# Mutational analysis of a nanobody against a JAB domain-containing protein

The target is a JAB domain-containing protein from Bacillota.

Target sequence: MGCLLDMKKYVNEELDSKIYIENNVYKRLLMIQKERVKLETGGIIIGYYDEDCRNAIITECTNPPKDSIATRKCFLRGVKGLKSLLKKKWNEKNEYYLGEWHLHPGASPQPSITDIFQMKKIEHNPKFNCQEPILLIVGEKYNNFEISLILFKNNKQYFYIESEP

Starting nanobody, numbered sequentially along the chain: DVQLVESGGGLVQPGGSLRLSCAASGRTFDEFLMGWFRQAPGKEREFIGAIDGAGNSEYYALSEKGRFTISRDNSKNTLYLQMNSLRPEDTAVYYCAAIDESLEEVTESDFYWGQGTLVTVSS

The predicted pose of the binder on its target:
């Protein structure tokens, strides 16, 4: 069990639930945004739900699989290496797939229609075994680092808002 | 192939309401995820919301929740955007878009776009 003081907390009041991001993951996302790359990048989100299955803890945002396709406005995540990675995370740490992440280079972290399309497919695809996938988008507002955290559940999207310590 | 034509734009006073329509022709309408976008002068095109082929799931940009309602009538092959409490900042060209839900993955080149309808909100 990690110390919650070492995490960034995001809340959704409608669901009365929280998503935590471990500080090392948060710092890595910040560094990715600071690199000012021109193309989208991304990967999967790995972590776990707490004992009550109410709050998610994000422990990793992976690098893009080598077969991924990226443009300025689109990221199509590949699959190379992900199955073995997820098997390893489960066996070693009881951690599993929680969703998707990607970068909007120099732009708002609001989801696009293609992002929504992707998450709808994941929510209803039994191969993912994830009925409430999380989307994490890295972007910026007025040149400042910003993320959007969105949970897709029951054909709805739920935005999570950063909470003060 | 599907062709999309927006209509219902025009001049409206602040606080007013307007309903936009997007008529679709060609392929089967209910196979498409439909969306509304807008582009204000000098700004990037902005996502407003989307609705799935069956009309069961509606998705909205966080900033638009509460004022705008997306709907569709599959018997008329028409997508709608109801806009209430309009502000001068809503002045833009409004576009509808369609994407085939049977695709496994999508890029911007997979979208069908209308040519847009101008909405001007001014006193």
């Amino acid at each position: 069990m990690g110390c919650l003081l070492d995490m960034k907390k995001y809340v959704n009041e409608e669901l009365d639930s929280k998503i935590y991001i471990e500080n090392n993951v948060y710092k890595r996302l910040l560094m990715i945004q600071k690199e000012r790359v021109k193309l989208e990048t991304g990967g999967i989100i790995i972590g776990y739900y707490d004992e009550d299955c109410r709050n998610a803890i994000i422990t990793e945002c992976t690098n893009p699989p080598k077969d991924s396709i990226a443009t300025r406005k689109c990221f199509l995540r590949g699959v190379k290496g992900l199955k073995s990675l997820l098997k390893k995370k489960w066996n070693e740490k009881n951690e599993y797939y929680l969703g998707e992440w990607h970068l909007h280079p120099g732009a708002s972290p609001q989801p696009s229609i293609t992002d929504i399309f992707q998450m709808k497919k994941i929510e209803h695809n039994p191969k993912f075994n994830c009925q409430e996938p999380i989307l994490l988008i890295v972007g910026e507002k007025y040149n400042n680092f910003e993320i959007s955290l969105i949970l897709f559940k029951n054909n709805k999207q739920y935005f999570y808002i950063e909470s003060e310590p | 192939d599907v062709q999309l034509v927006e209509s219902g734009g025009g001049l409206v006073q602040p606080g007013g309401s307007l309903r936009l329509s997007c008529a679709a022709s060609g392929r089967t309408f209910d196979e498409f995820l439909m969306g509304w976008f807008r582009q204000a002068p000098g700004k990037e095109r902005e996502f407003i919301g989307a609705i799935d082929g069956a009309g069961n799931s509606e998705y909205y940009a966080l900033s638009e929740k509460g004022r705008f309602t997306i709907s569709r009538d599959n018997s008329k092959n028409t997508l709608y955007l109801q806009m209430n409490s309009l502000r001068p900042e809503d002045t833009a060209v409004y576009y509808c878009a369609a994407i085939d839900e049977s695709l496994e993955e999508v890029t911007e080149s997979d979208f069908y776009w209308g040519q847009g309808t101008l909405v001007t909100v001014s006193s």

All structures and changes in binding described here are computed predictions, not measurements.

## CDR contacts with the target helix and strands

Step 1 introduces Y59T/S102F, and predicted binding moves sharply downward. In the parent sequence, meaning the best design so far, CDR2 Tyr59 lies against target Ile116, Phe152 and Gln157, while CDR3 Ser102 only grazes target Lys121. The variant cannot be placed reliably on the target. Threonine is probably too short to replace the aromatic ring, although the bulky new phenylalanine may also contribute.

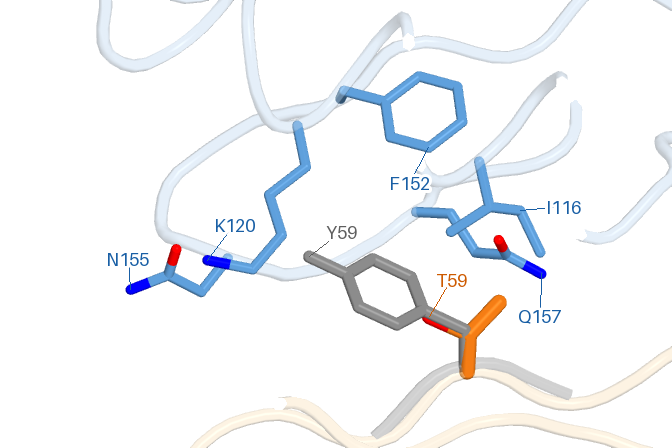
Y59T laid onto the parent pose near target Ile116, Lys120, Phe152, Asn155 and Gln157, with the old side chain gray, the new one orange and target residues blue. Here and below, any dashes link polar atoms that lie close in one sampled model; the discussion ignores those that don't recur across predictions.

In step 2, it would seem that L33V leaves predicted affinity much lower. CDR1 Leu33 rests on Ile113 and Phe117 of the target helix, and no dependable binding mode emerges with valine. Valine is also hydrophobic but is shorter and β-branched, which suggests that reach and shape matter here.

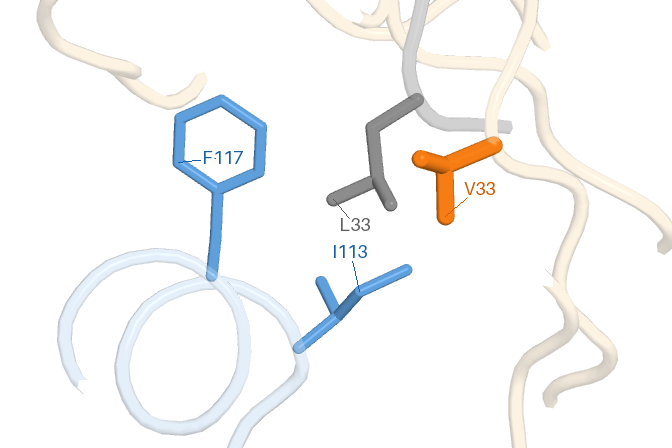
L33V with target Ile113 and Phe117.

For step 3, L103I/E108K, the predicted outcome is a loss of affinity. In the parent CDR3, the backbone of Leu103 hydrogen-bonds to target Lys121, and Glu108 lies at the edge of contact with target Lys73. The variant's placement is uncertain. Isoleucine might distort the loop backbone, or the new lysine might repel Lys73, but the two effects cannot be separated.

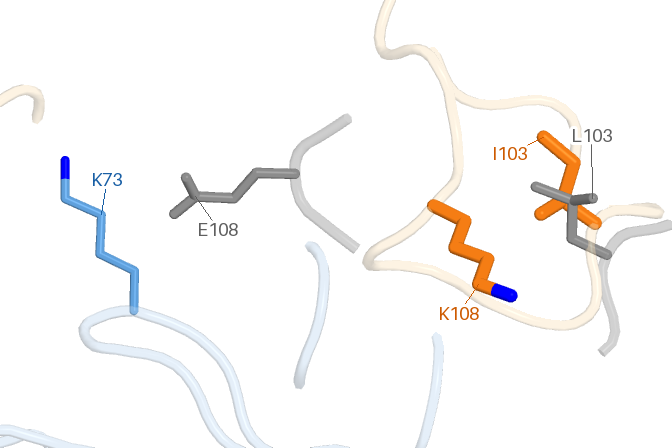
L103I/E108K with target Lys73.

## The interface margin

Step 4 introduces E58T, and modelled binding moves in neither direction. CDR2 Glu58 has no stable partner on the target, and threonine only brushes target Asn155, so the negative charge appears dispensable. The mutation is not carried forward.

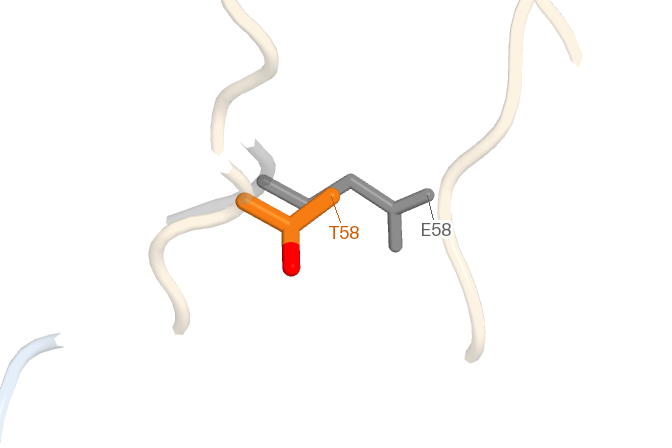
E58T, with no target residue close enough to draw.

D100Y, in step 5, seems to leave predicted affinity about where it was. Both aspartate and tyrosine at this CDR3 position make only glancing contact with target Phe117, so the ring apparently adds little useful packing. Binder Leu33 loses its contact with Phe117 at no evident net cost. The parent sequence is unchanged.

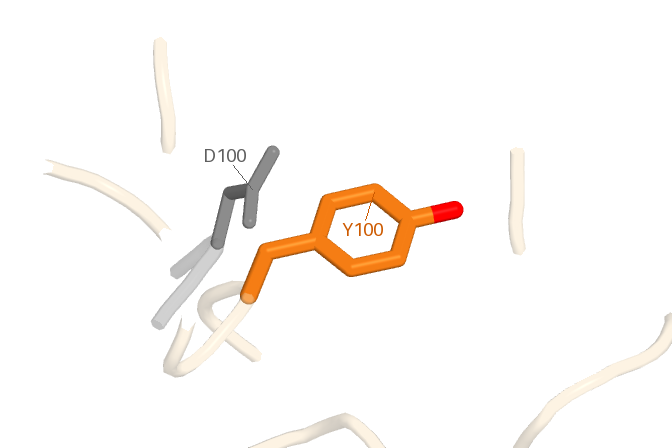
D100Y, with no target residue near enough to show.

## Hydrophobic packing and the CDR3 loop

For step 6, L33V/L103K, the computed outcome is a large loss of affinity. The parent's contacts, from Leu33 to target Ile113 and Phe117 and from the Leu103 backbone to target Lys121, give way to a poorly defined complex. Because L33V alone causes a large predicted loss, this step says little about lysine at position 103.

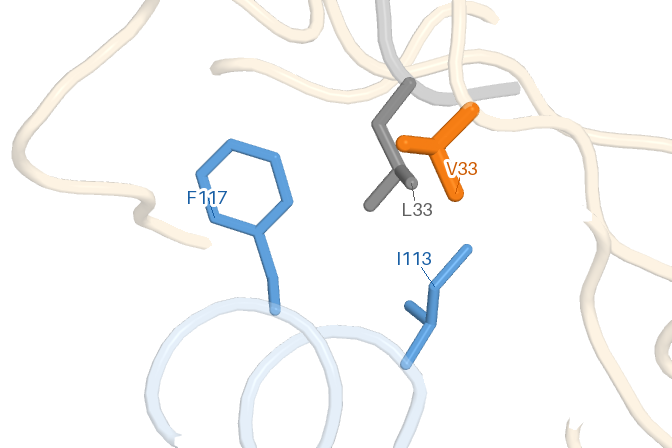
L33V, one mutation of the pair, beside target Ile113 and Phe117.

Step 7 makes V106Y, and expected binding falls steeply. CDR3 Val106 fits against target Thr114 and Phe117, whereas the tyrosine variant has no convincing docked arrangement. The space beside the helix probably accommodates a compact side chain but not a phenol ring.

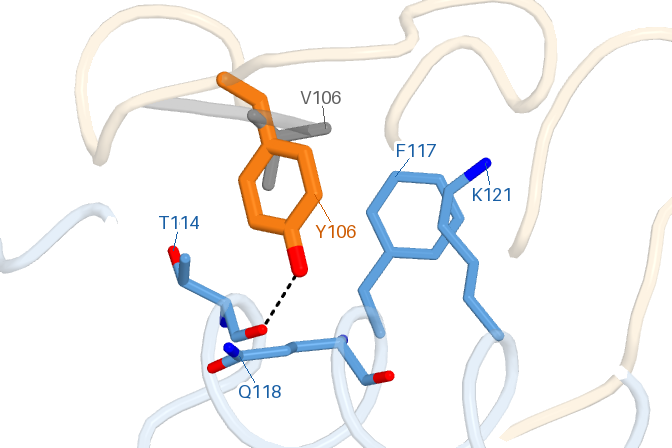
V106Y with target Thr114, Phe117, Gln118 and Lys121.

In step 8, Y59M/D100Y appears to leave modelled affinity far lower. The variant's contacts cannot be assigned with confidence. Since D100Y alone is neutral at its marginal site by target Phe117, Y59M is the likelier cause. Flexible methionine presumably cannot reproduce the broad ring surface that meets target Ile116, Phe152 and Gln157, consistent with step 1.

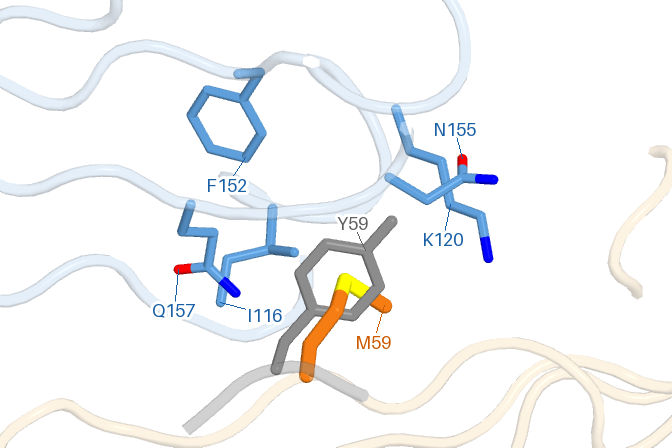
Y59M with target Ile116, Lys120, Phe152, Asn155 and Gln157.

For step 9, D100S/L103I, the prediction is a large loss of affinity. In the parent, Asp100 hardly reaches target Phe117 and Leu103 bonds to target Lys121 through its backbone, so the contacts do not readily explain why the variant lacks a clear binding mode. L103I is shared with step 3 and may disturb the loop's conformation, but neither mutation is isolated.

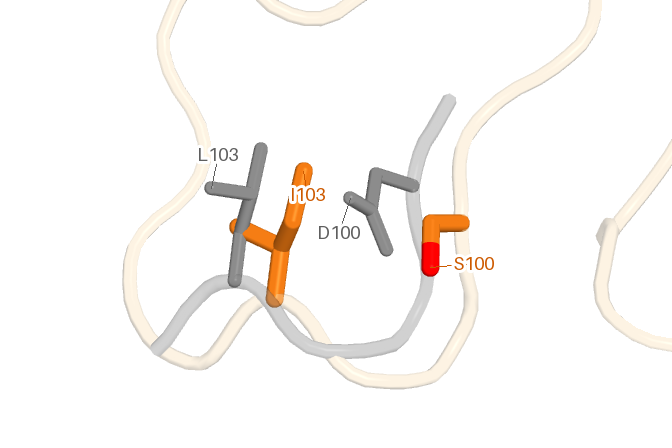
D100S/L103I, with no target residue close enough to draw.

Step 10 introduces I99V, and predicted binding moves upward. Valine keeps the contact that CDR3 Ile99 makes with target Phe117. Elsewhere, binder Glu44 gains a salt bridge to target Lys73, and binder Ser57 gains a hydrogen bond to the backbone of target Asn155. The smaller side chain may let the nanobody settle into a better fit. This variant becomes the parent sequence.

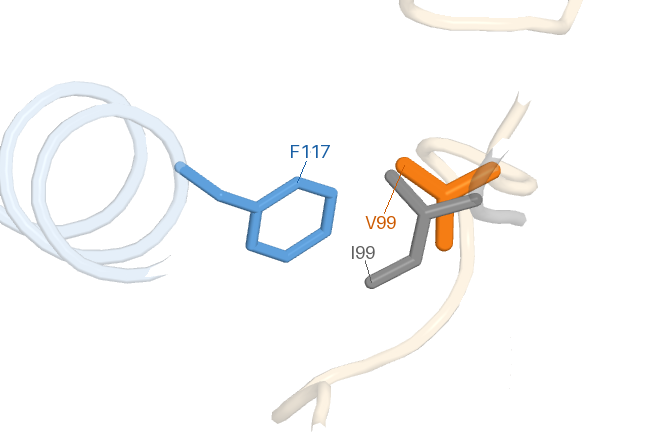
I99V with target Phe117.

## CDR2 and CDR3 around the target loops and helix

In step 11, it would seem that L33N/S57R leaves computed affinity much lower. Parent Leu33 covers target Ile113 and Phe117, and Ser57 both touches and hydrogen-bonds to target Asn155. No reliable complex is obtained for the variant. Polar asparagine is probably a poor match for the hydrophobic patch, and arginine may crowd the Asn155 loop, so either could be responsible.

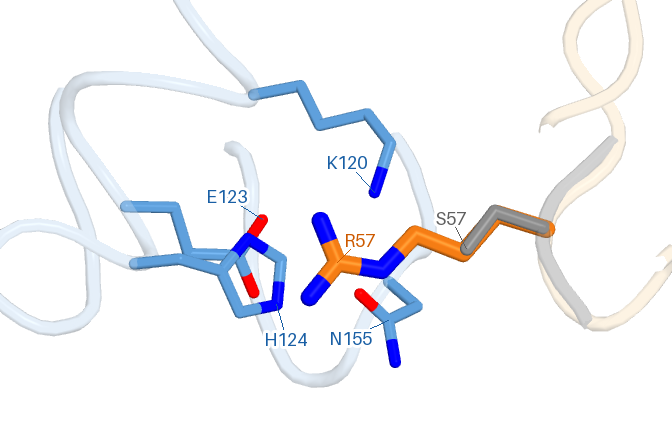
S57R laid onto the parent pose, with target Lys120, Glu123, His124 and Asn155.

For step 12, N56G/E105R, the predicted outcome is a gain of affinity. CDR3 Glu105 only skims target Leu76 in the parent, whereas arginine lies against it and hydrogen-bonds to the backbone of target Arg77. Its long aliphatic stem and hydrogen-donating tip plausibly suit this loop. In CDR2, glycine gives up the faint contact of Asn56 with target Asn155 but may ease the turn. Neither mutation can be credited alone, and both join the parent sequence.

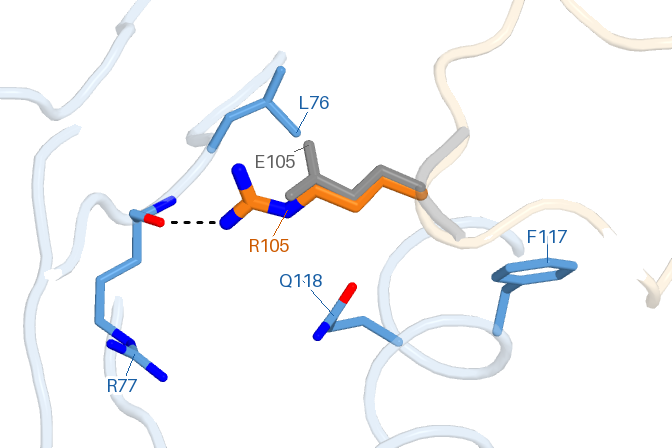
E105R with target Leu76, Arg77, Phe117 and Gln118.

Step 13 makes L103W/F111T, and modelled binding moves sharply downward. Parent Phe111 sits against target Ile113 and Thr114, and the Leu103 backbone still bonds to target Lys121. The variant's orientation is unresolved. Threonine may leave the helix poorly covered, while tryptophan may disrupt CDR3, and the parent sequence is retained.

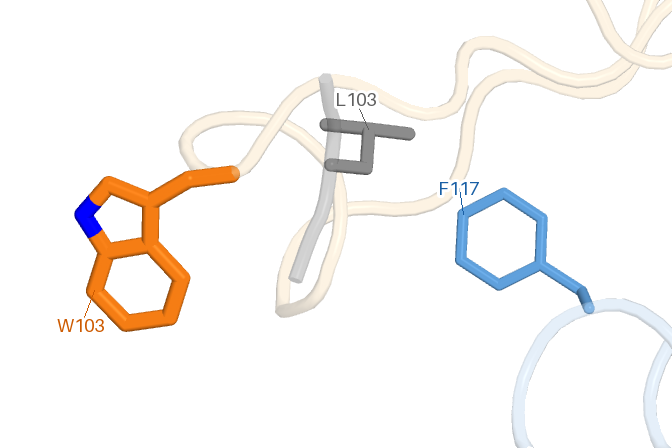
L103W laid onto the parent pose, with target Phe117.

G55Y, in step 14, appears to leave predicted affinity much higher. CDR2 Gly55 makes no persistent contact, but tyrosine rests against target Asn155. In the framework, Leu62 gains contact with target Gln110, and Ser63 with target Phe159. The ring probably extends the interface over previously unused surface and may adjust how the nanobody sits. The mutation is carried forward.

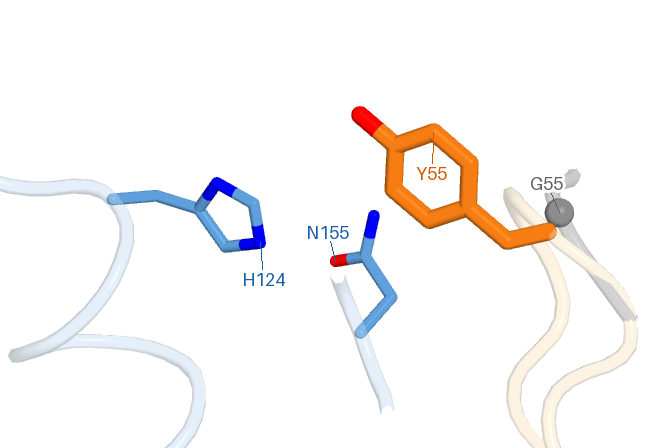
G55Y with target His124 and Asn155.

For step 15, S57G, the expected outcome is essentially no change in affinity. Glycine loses serine's hydrogen bond to the backbone of target Asn155 and keeps only a light touch on that residue, while binder Tyr55 gains contact with target His124. The new packing may offset the loss, or the bond may contribute little. Ser57 is kept.

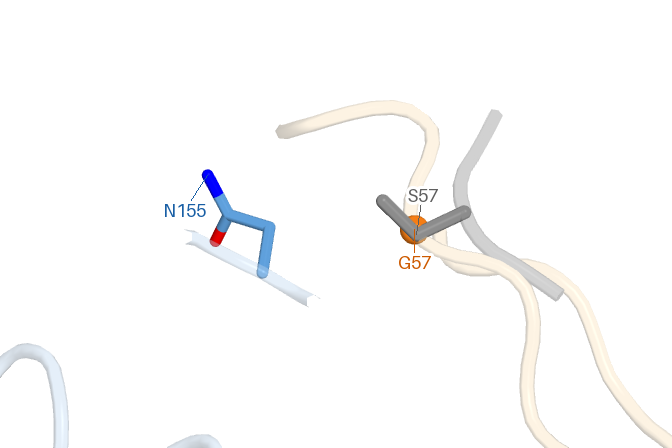
S57G with target Asn155.

## The interface as a whole

The best design carries G55Y/N56G/I99V/E105R. Its predicted binding is far better than that of the starting nanobody, and its interface is modelled with confidence.

Final sequence: DVQLVESGGGLVQPGGSLRLSCAASGRTFDEFLMGWFRQAPGKEREFIGAIDGAYGSEYYALSEKGRFTISRDNSKNTLYLQMNSLRPEDTAVYYCAAVDESLERVTESDFYWGQGTLVTVSS

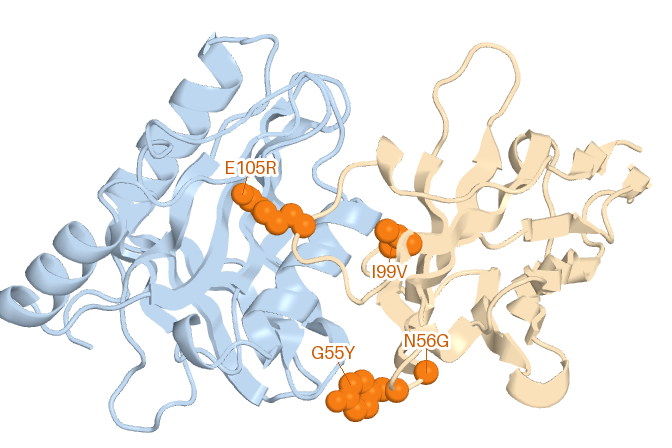
The final complex, with the target pale blue, the binder pale orange and side chains that differ from the start as orange spheres.

The predictions favor a closely fitted hydrophobic surface over the target helix. Binder Leu33, Phe37, Phe47, Ala50 and Phe111 surround target Ile113, while Leu33, Val99 and Val106 meet target Phe117. Size matters in both directions: leucine is preferred to valine at 33, but valine is preferred to isoleucine at 99 and to tyrosine at 106. An aromatic side chain at binder position 59 appears important for spanning the target's helix and strands.

Around this core, the favored model has acidic binder residues Asp52 and Glu101 paired with target Lys120, and binder backbone hydrogen bonds to target Lys121 and Gln157. The predictions also favor tyrosine at binder position 55, beside target Asn155, and arginine at 105, beside target Leu76, the latter tested only together with glycine at 56. The single mutations at 57, 58 and 100 offer no predicted advantage. The models argue against shortening Leu33 or enlarging Val106 and, on the weaker evidence of paired mutations, against replacing Tyr59, Leu103 or Phe111.